# Mutating a minibinder against an Asp23/Gls24 family protein

The target was an Asp23/Gls24 family envelope stress response protein from Streptomonospora.

Target sequence: MRVPRQRAEPAPAEERGRTDIGEDVVAGIAARAACEVSGVAGLTGGVGPGRSRRRVRVRARITGNGDTATLRLRLAVAYPRSVLEVSRRVRAHTAERVAYMTGMSVRRVDIEVAELVRGGRTE

Starting binder sequence: HELTIRFPLDKKSSPEELKEMKRLINRMIDLYFEKMAKESGIESPEELKKDVEIIFELEDFGESEEESYRRRQRAIREKRRIVRFLENQ

Modelled complex:
Amino acid sequence: MRVPRQRAEPAPAEERGRTDIGEDVVAGIAARAACEVSGVAGLTGGVGPGRSRRRVRVRARITGNGDTATLRLRLAVAYPRSVLEVSRRVRAHTAERVAYMTGMSVRRVDIEVAELVRGGRTE
Amino acid sequence: HELTIRFPLDKKSSPEELKEMKRLINRMIDLYFEKMAKESGIESPEELKKDVEIIFELEDFGESEEESYRRRQRAIREKRRIVRFLENQ
């Protein structure tokens, strides 16, 4: 008989790098994924110095045993596209890409639509 | 709610400016849902809107009073333009 594998993993290893890199990495993956969705437009009046960084902003929070992510996105939607349809596609696509790239499940995606900009299906 | 849509508004806005921005944004959203319902042919705009929660949040944009005023006036003008565009489709 064997099988004591009750090792409580100490927090230090998890503090070392995974947690810090994980949230920024997840946010970057999600931001790129959101930009790939048709109907997501660039923010017009980006605050701060970078330009391409202002297309979509994402904060990620990693919970559970490092297996779960929560995302909050700030983006613009191109009207007259349906805000509902675009938001649903953003949620699905960002969750899929985060899961593919990191193995994490995305529990929640909360979307702030900072701007509605003209774009379109039919002009 | 299946979707929460959040719109930041400038915390320096007057009550009148807040009311007008909220009115314009709600009108844009109604027009979006009317267009979507017409194109789909399946559900009314009211049914589609049941899945949407609209939240307005005050935000400090970190600008001077004059810069903030100009930003707010530009934002109102832009939203009026967008609403007119959508109404004319």

All structures and changes in binding were computational predictions, and none was checked by experiment.

## Trial 1: R6Q+E39Q

R6Q+E39Q was predicted to impair binding. In the parent, binder R6 on strand 1 formed a salt bridge with target D110 and backbone hydrogen bonds with I111 and V113, while binder E39 on helix 1 had no steady contact. The variant could not be placed confidently. Glutamine cannot keep the salt bridge, a plausible cause, although the mutations were not separated.

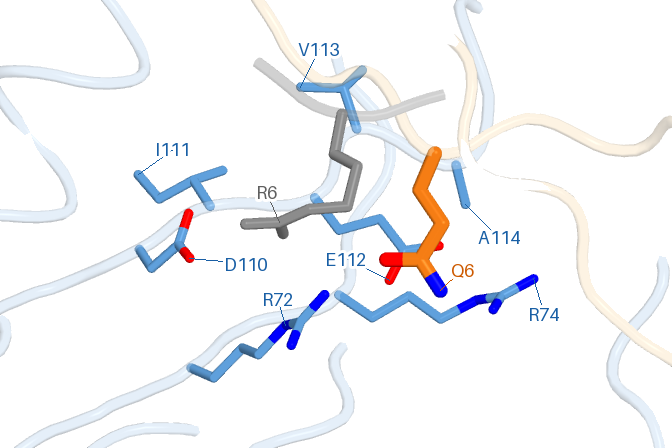
R6Q overlaid on the parent's pose, with the old side chain gray, the new one orange and target residues, including R72, D110 and E112, blue. Only one of the repeated predictions is pictured each time, with dashes for its possible hydrogen bonds; only those that persist from model to model count as bonds in the text.

## Trial 2: D51A

D51A reduced predicted binding. Binder D51, on helix 2, had no consistent partner on the target, and the alanine variant had no reliable pose. The contacts did not explain the loss.

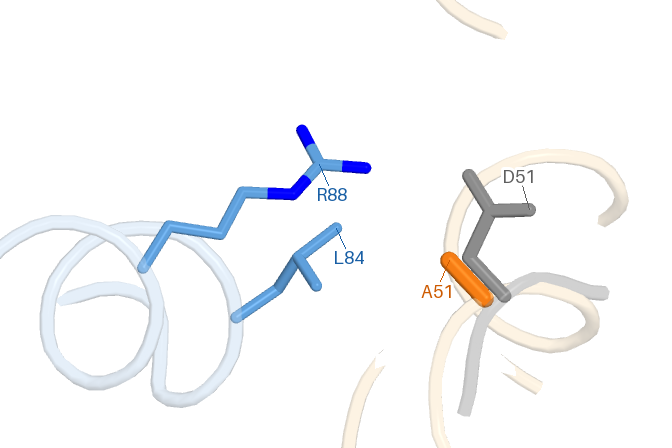
D51A overlaid on the parent's pose, with target L84 and R88.

## Trial 3: L3Y+L86R

L3Y+L86R was predicted to destabilize the complex. Binder L3 on strand 1 had rested against target S87, and binder L86 on helix 3 against target P80. The variant's placement was uncertain. A bulky ring at the first site or a charge beside the nonpolar proline could have been responsible.

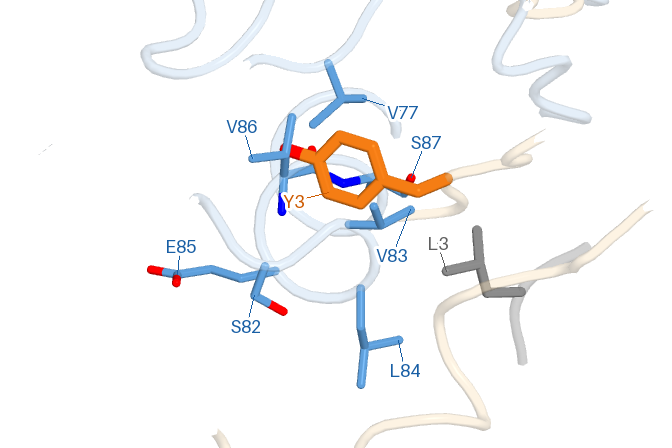
L3Y overlaid on the parent's pose, with target V83, L84 and S87.

## Trial 4: I5Y+F7M

With I5Y+F7M, predicted binding was reduced. Both strand 1 residues of the binder had touched target V113, with I5 also reaching target V83. No dependable binding mode emerged. This nonpolar patch may have accommodated the larger, more polar tyrosine poorly, or missed the phenylalanine ring.

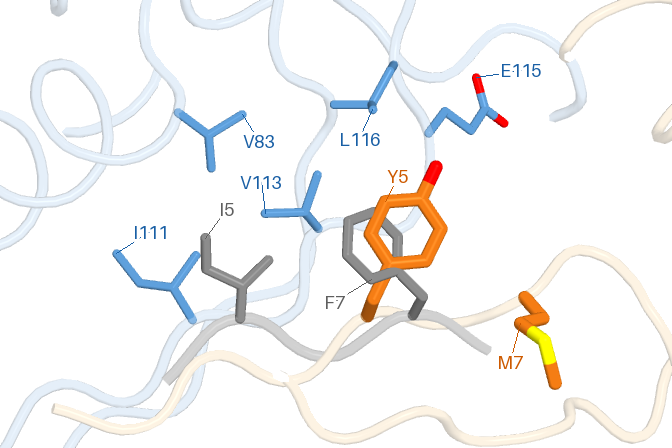
I5Y+F7M overlaid on the parent's pose, with target V83, I111 and V113.

## Trial 5: P8A

P8A left predicted binding essentially unchanged, and the parent was kept. Binder P8 on strand 1 had contacted target E112 and A114, whereas alanine reached only E112. Elsewhere, binder I29 met target L84, and binder Y32 hydrogen-bonded to the backbone of target R81, perhaps offsetting the loss.

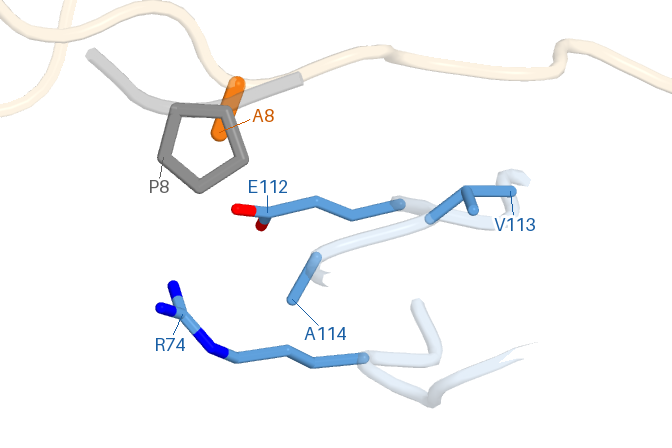
P8A with target E112, V113 and A114.

## Trial 6: E57A

E57A was predicted to weaken binding. It removed the salt bridge between binder E57 on strand 2 and target R72, and left the pose uncertain. Because target R72 also lay near binder R6, the glutamate may have helped those positive charges sit together.

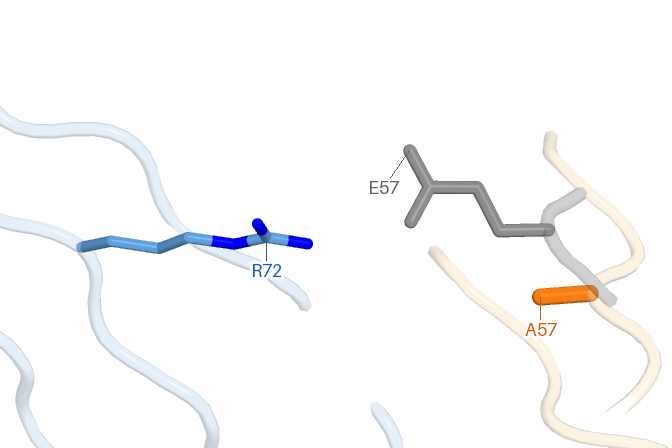
E57A with target R72.

## Trial 7: Y32F+R81T

Predicted binding fell with Y32F+R81T. Binder Y32 on helix 1 had nestled among target Y79, P80, V83 and L116, while binder R81 on helix 3 lay near the similarly charged target R118. Removing that apparent repulsion might have looked helpful, but with no trustworthy pose, this trial alone could not assign the loss.

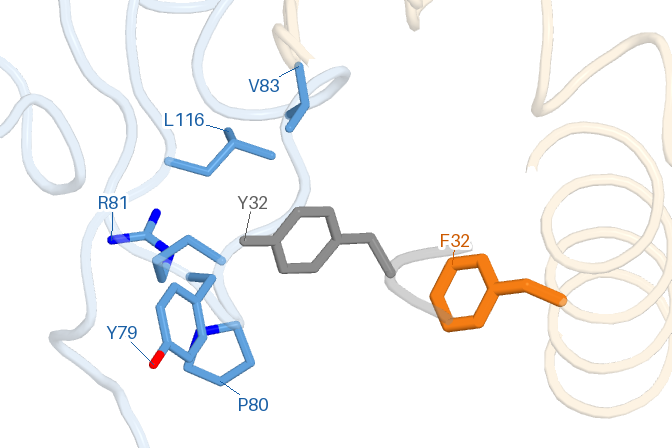
Y32F overlaid on the parent's pose, with target Y79, P80, V83 and L116.

## Trial 8: F7L+L86F

F7L+L86F impaired predicted binding. It shrank binder F7, which had covered target V113, and enlarged binder L86, which had met target P80. The new arrangement was unresolved. Both sites stayed hydrophobic, suggesting that shape mattered at one or both.

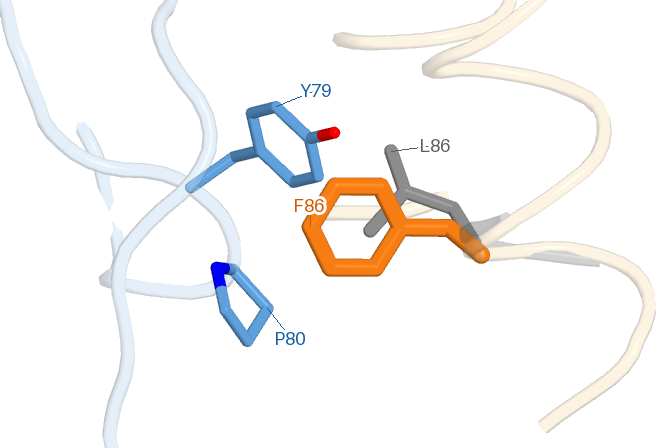
L86F overlaid on the parent's pose, with target Y79 and P80.

## Trial 9: R6L+R81I

R6L+R81I was predicted to make the complex less stable. Leucine could not preserve binder R6's salt bridge to target D110, and isoleucine removed the binder's charge near target R118. No convincing pose resulted. Each position had appeared in an earlier unfavorable pair, so either could have contributed.

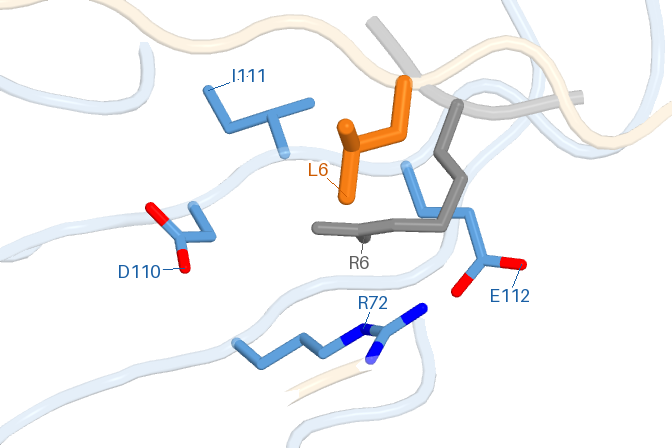
R6L with target R72, D110, I111 and E112.

## Trial 10: Y32F

Y32F alone improved predicted binding and became the parent. Without its hydroxyl, the binder's ring exchanged target Y79, P80, V83 and L116 for target R81, S82 and L84. The backbone of binder L48 also gained a hydrogen bond to target R88. A wholly nonpolar side chain probably suited the L84 surface better. In hindsight, R81T was the likely liability in trial 7.

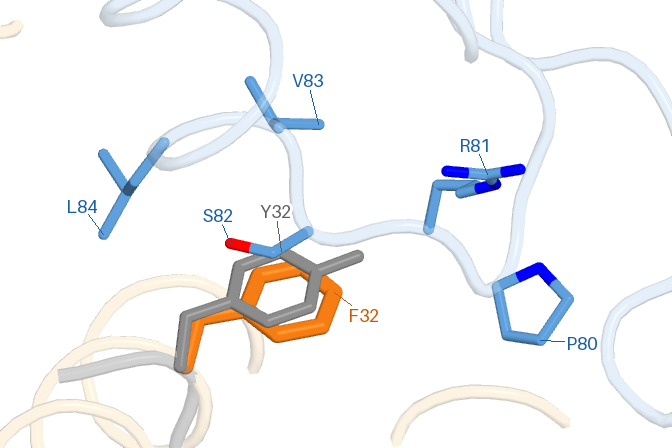
Y32F with the old binder overlaid on the new pose, beside target R81, S82 and L84.

## Trial 11: P8M+F32V

P8M+F32V lowered predicted binding against the new parent. The variant lacked a well-defined pose. Short, branched valine may have failed to span target R81, S82 and L84 as binder F32 had. Alternatively, methionine may have crowded binder position 8, near target E112 and A114, where the smaller alanine had been tolerated.

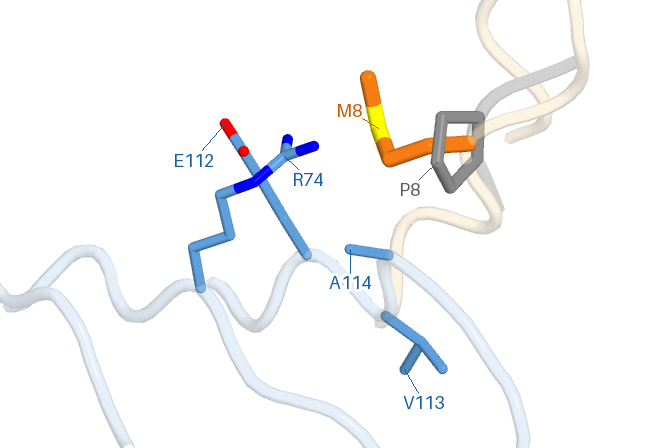
P8M with target R74, E112 and A114.

## Trial 12: V52Y

V52Y was predicted to impair binding severely. Binder V52 on strand 2 had only grazed target L84 and R88, and the variant could not be positioned reliably. Light contact need not mean spare room: the tyrosine may have crowded the target helix or disturbed the binder's own fold.

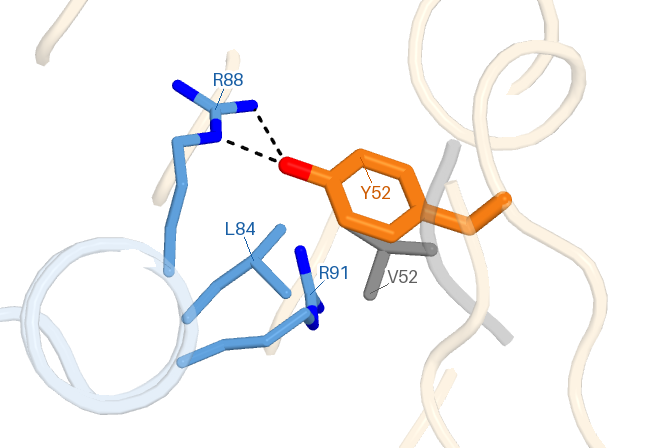
V52Y with target L84, R88 and R91.

## Trial 13: E2K

E2K made no appreciable difference to predicted binding and was not retained. Binder E2, in the N-terminal loop, had used its backbone to hydrogen-bond with target R91 and V109, whereas lysine merely brushed R91. Contacts from binder L3, T4 and L48 to target I111, V109 and R88, respectively, also disappeared, suggesting that these interactions were dispensable.

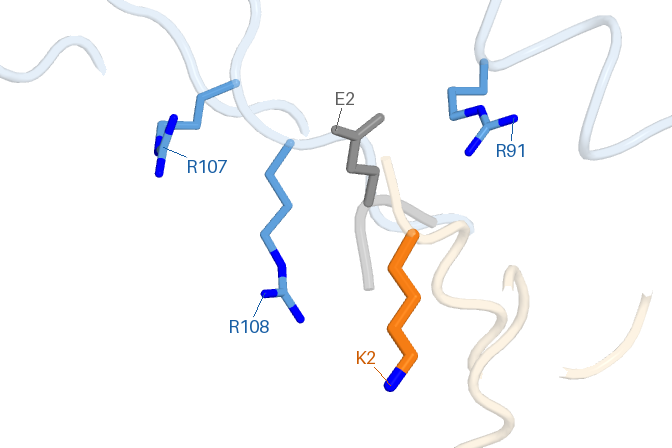
E2K with target R91, R107 and R108.

## Trial 14: F32L+K79L

F32L+K79L greatly improved predicted binding, and both mutations were carried forward. Binder L32 kept contact with target S82 and L84 but released target R81. On helix 3, binder L79 lay against target L116, as the lysine had. Binder H1 also picked up target R91 and R107, and binder R81 leaned against target R118.

Leucine at 79 plausibly gave L116 a hydrophobic partner without a charge to accommodate, while leucine at 32 may have fitted L84 more comfortably. Neither was tested alone, so the gain belonged to the pair.

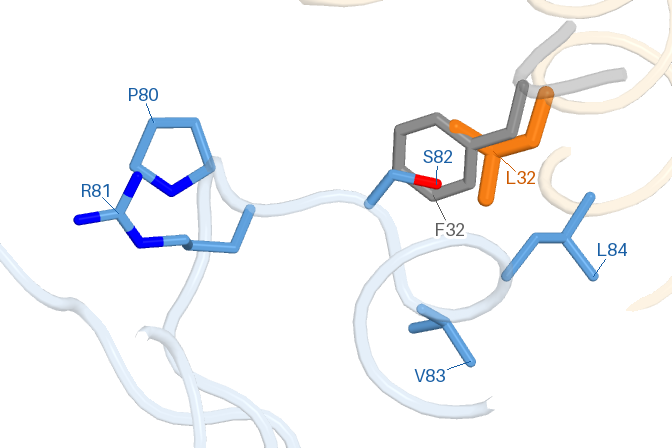
F32L with target R81, S82 and L84.

## Trial 15: L9M+I82L

L9M+I82L was predicted to destabilize the complex. Binder position 9 on strand 1 had no persistent target contact before or after. On helix 3, binder I82 had bridged target Y79 and L116, but leucine reached only Y79. Binder E78 gained a hydrogen bond to target Y79, while binder H1 lost target R91 and R107, and binder E2 lost a salt bridge to target R108. Isoleucine's branching may have fitted better, although an internal effect of M9 remained possible.

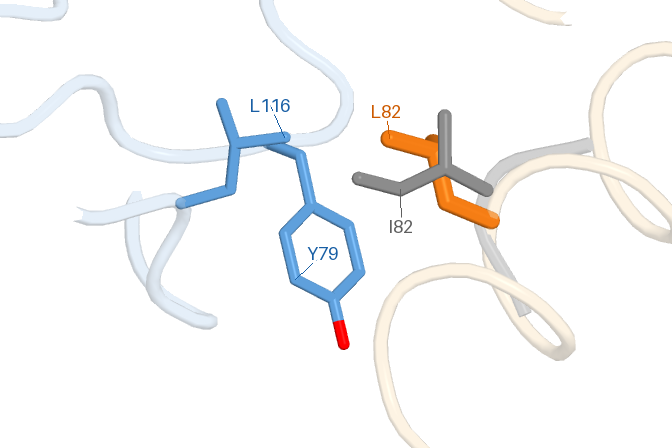
I82L with target Y79 and L116.

## Trial 16: A75L+E78D

A75L+E78D was predicted to stabilize the complex and became the parent. On binder helix 3, A75 had made no steady contact, and leucine just reached target L116. Binder E78 had formed a salt bridge with target R118, whereas the shorter aspartate lay against target Y79 and hydrogen-bonded to it.

Binder R81 also met target Y79, and binder I5 gained target V83 and L84, although the same H1 and E2 contacts vanished as in trial 15. Closer packing around Y79 and L84 may have explained the gain, which could not be assigned to either mutation.

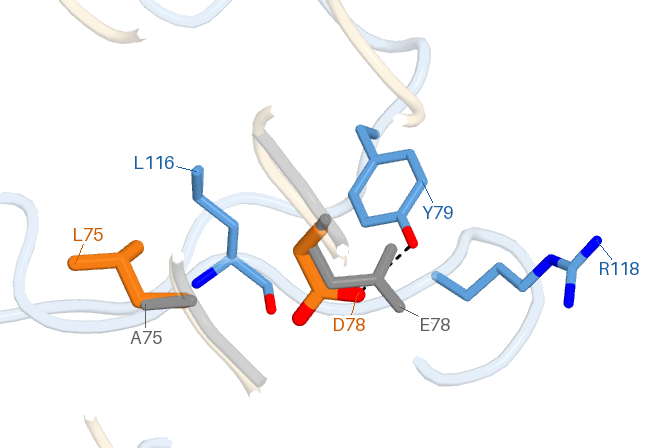
A75L+E78D with target Y79, L116 and R118.

## Trial 17: I5L+D78I

After I5L+D78I, predicted binding was about the same, so the parent stayed. Binder L5 kept target S87 but traded V83 and L84 for I111, and binder E2 and T4 regained backbone pairing with target V109. Binder I78 replaced the hydrogen bond with nonpolar contact across target Y79 and L116. Meanwhile, binder I29 lost target L84, and binder R71 lost its salt bridge to target E115. The gains and losses apparently balanced.

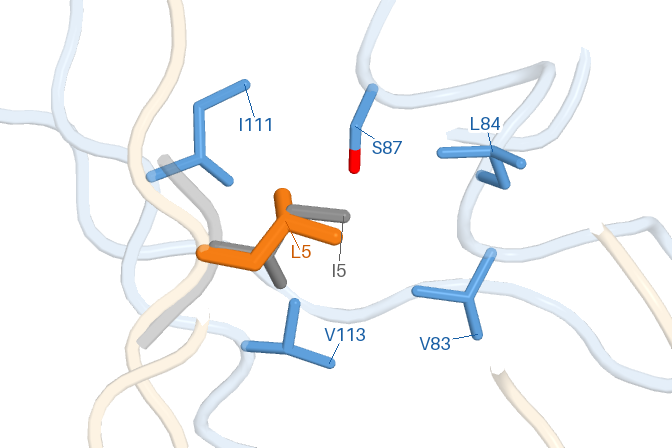
I5L with target V83, L84, S87 and I111.

## The best design

The trial 16 variant ranked highest, with predicted binding far better than the start. It carried Y32L+A75L+E78D+K79L, and its interface was modelled with confidence.

Final binder sequence: HELTIRFPLDKKSSPEELKEMKRLINRMIDLLFEKMAKESGIESPEELKKDVEIIFELEDFGESEEESYRRRQRLIRDLRRIVRFLENQ

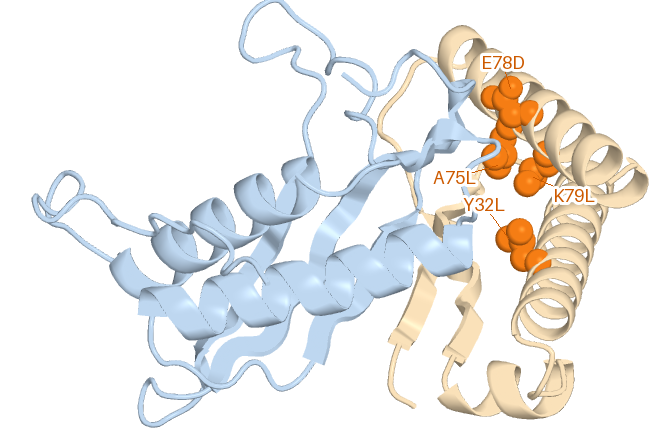
The final complex, with the target pale blue, the binder pale orange and side chains that differ from the start as orange spheres.

## What this target wants from a binder

The predictions favored a binder strand paired with the backbone of target I111 and V113, with binder F7 covering V113 and a small residue at position 8. Complementary charges accompanied it: binder R6, E57 and E59 faced target D110, R72 and R74, respectively. Of these three, only E57 was tested alone.

Around target V83 and L84, the preferred surface was hydrophobic, built from binder I5, M28, I29, L32, F33 and M36. Target Y79, P80 and L116 were best served by helix 3, with nonpolar L75, L79, I82 and F85 alongside D78 and R81. Isoleucine at 78 was also tolerated together with I5L.

The predictions argued against tyrosine at binder position 32 and especially 52, and against alanine at 51 or 57. Less certainly, because the mutations came in pairs, they disfavored replacing binder R6, F7, R81, I82 or L86, or shrinking position 32 to valine.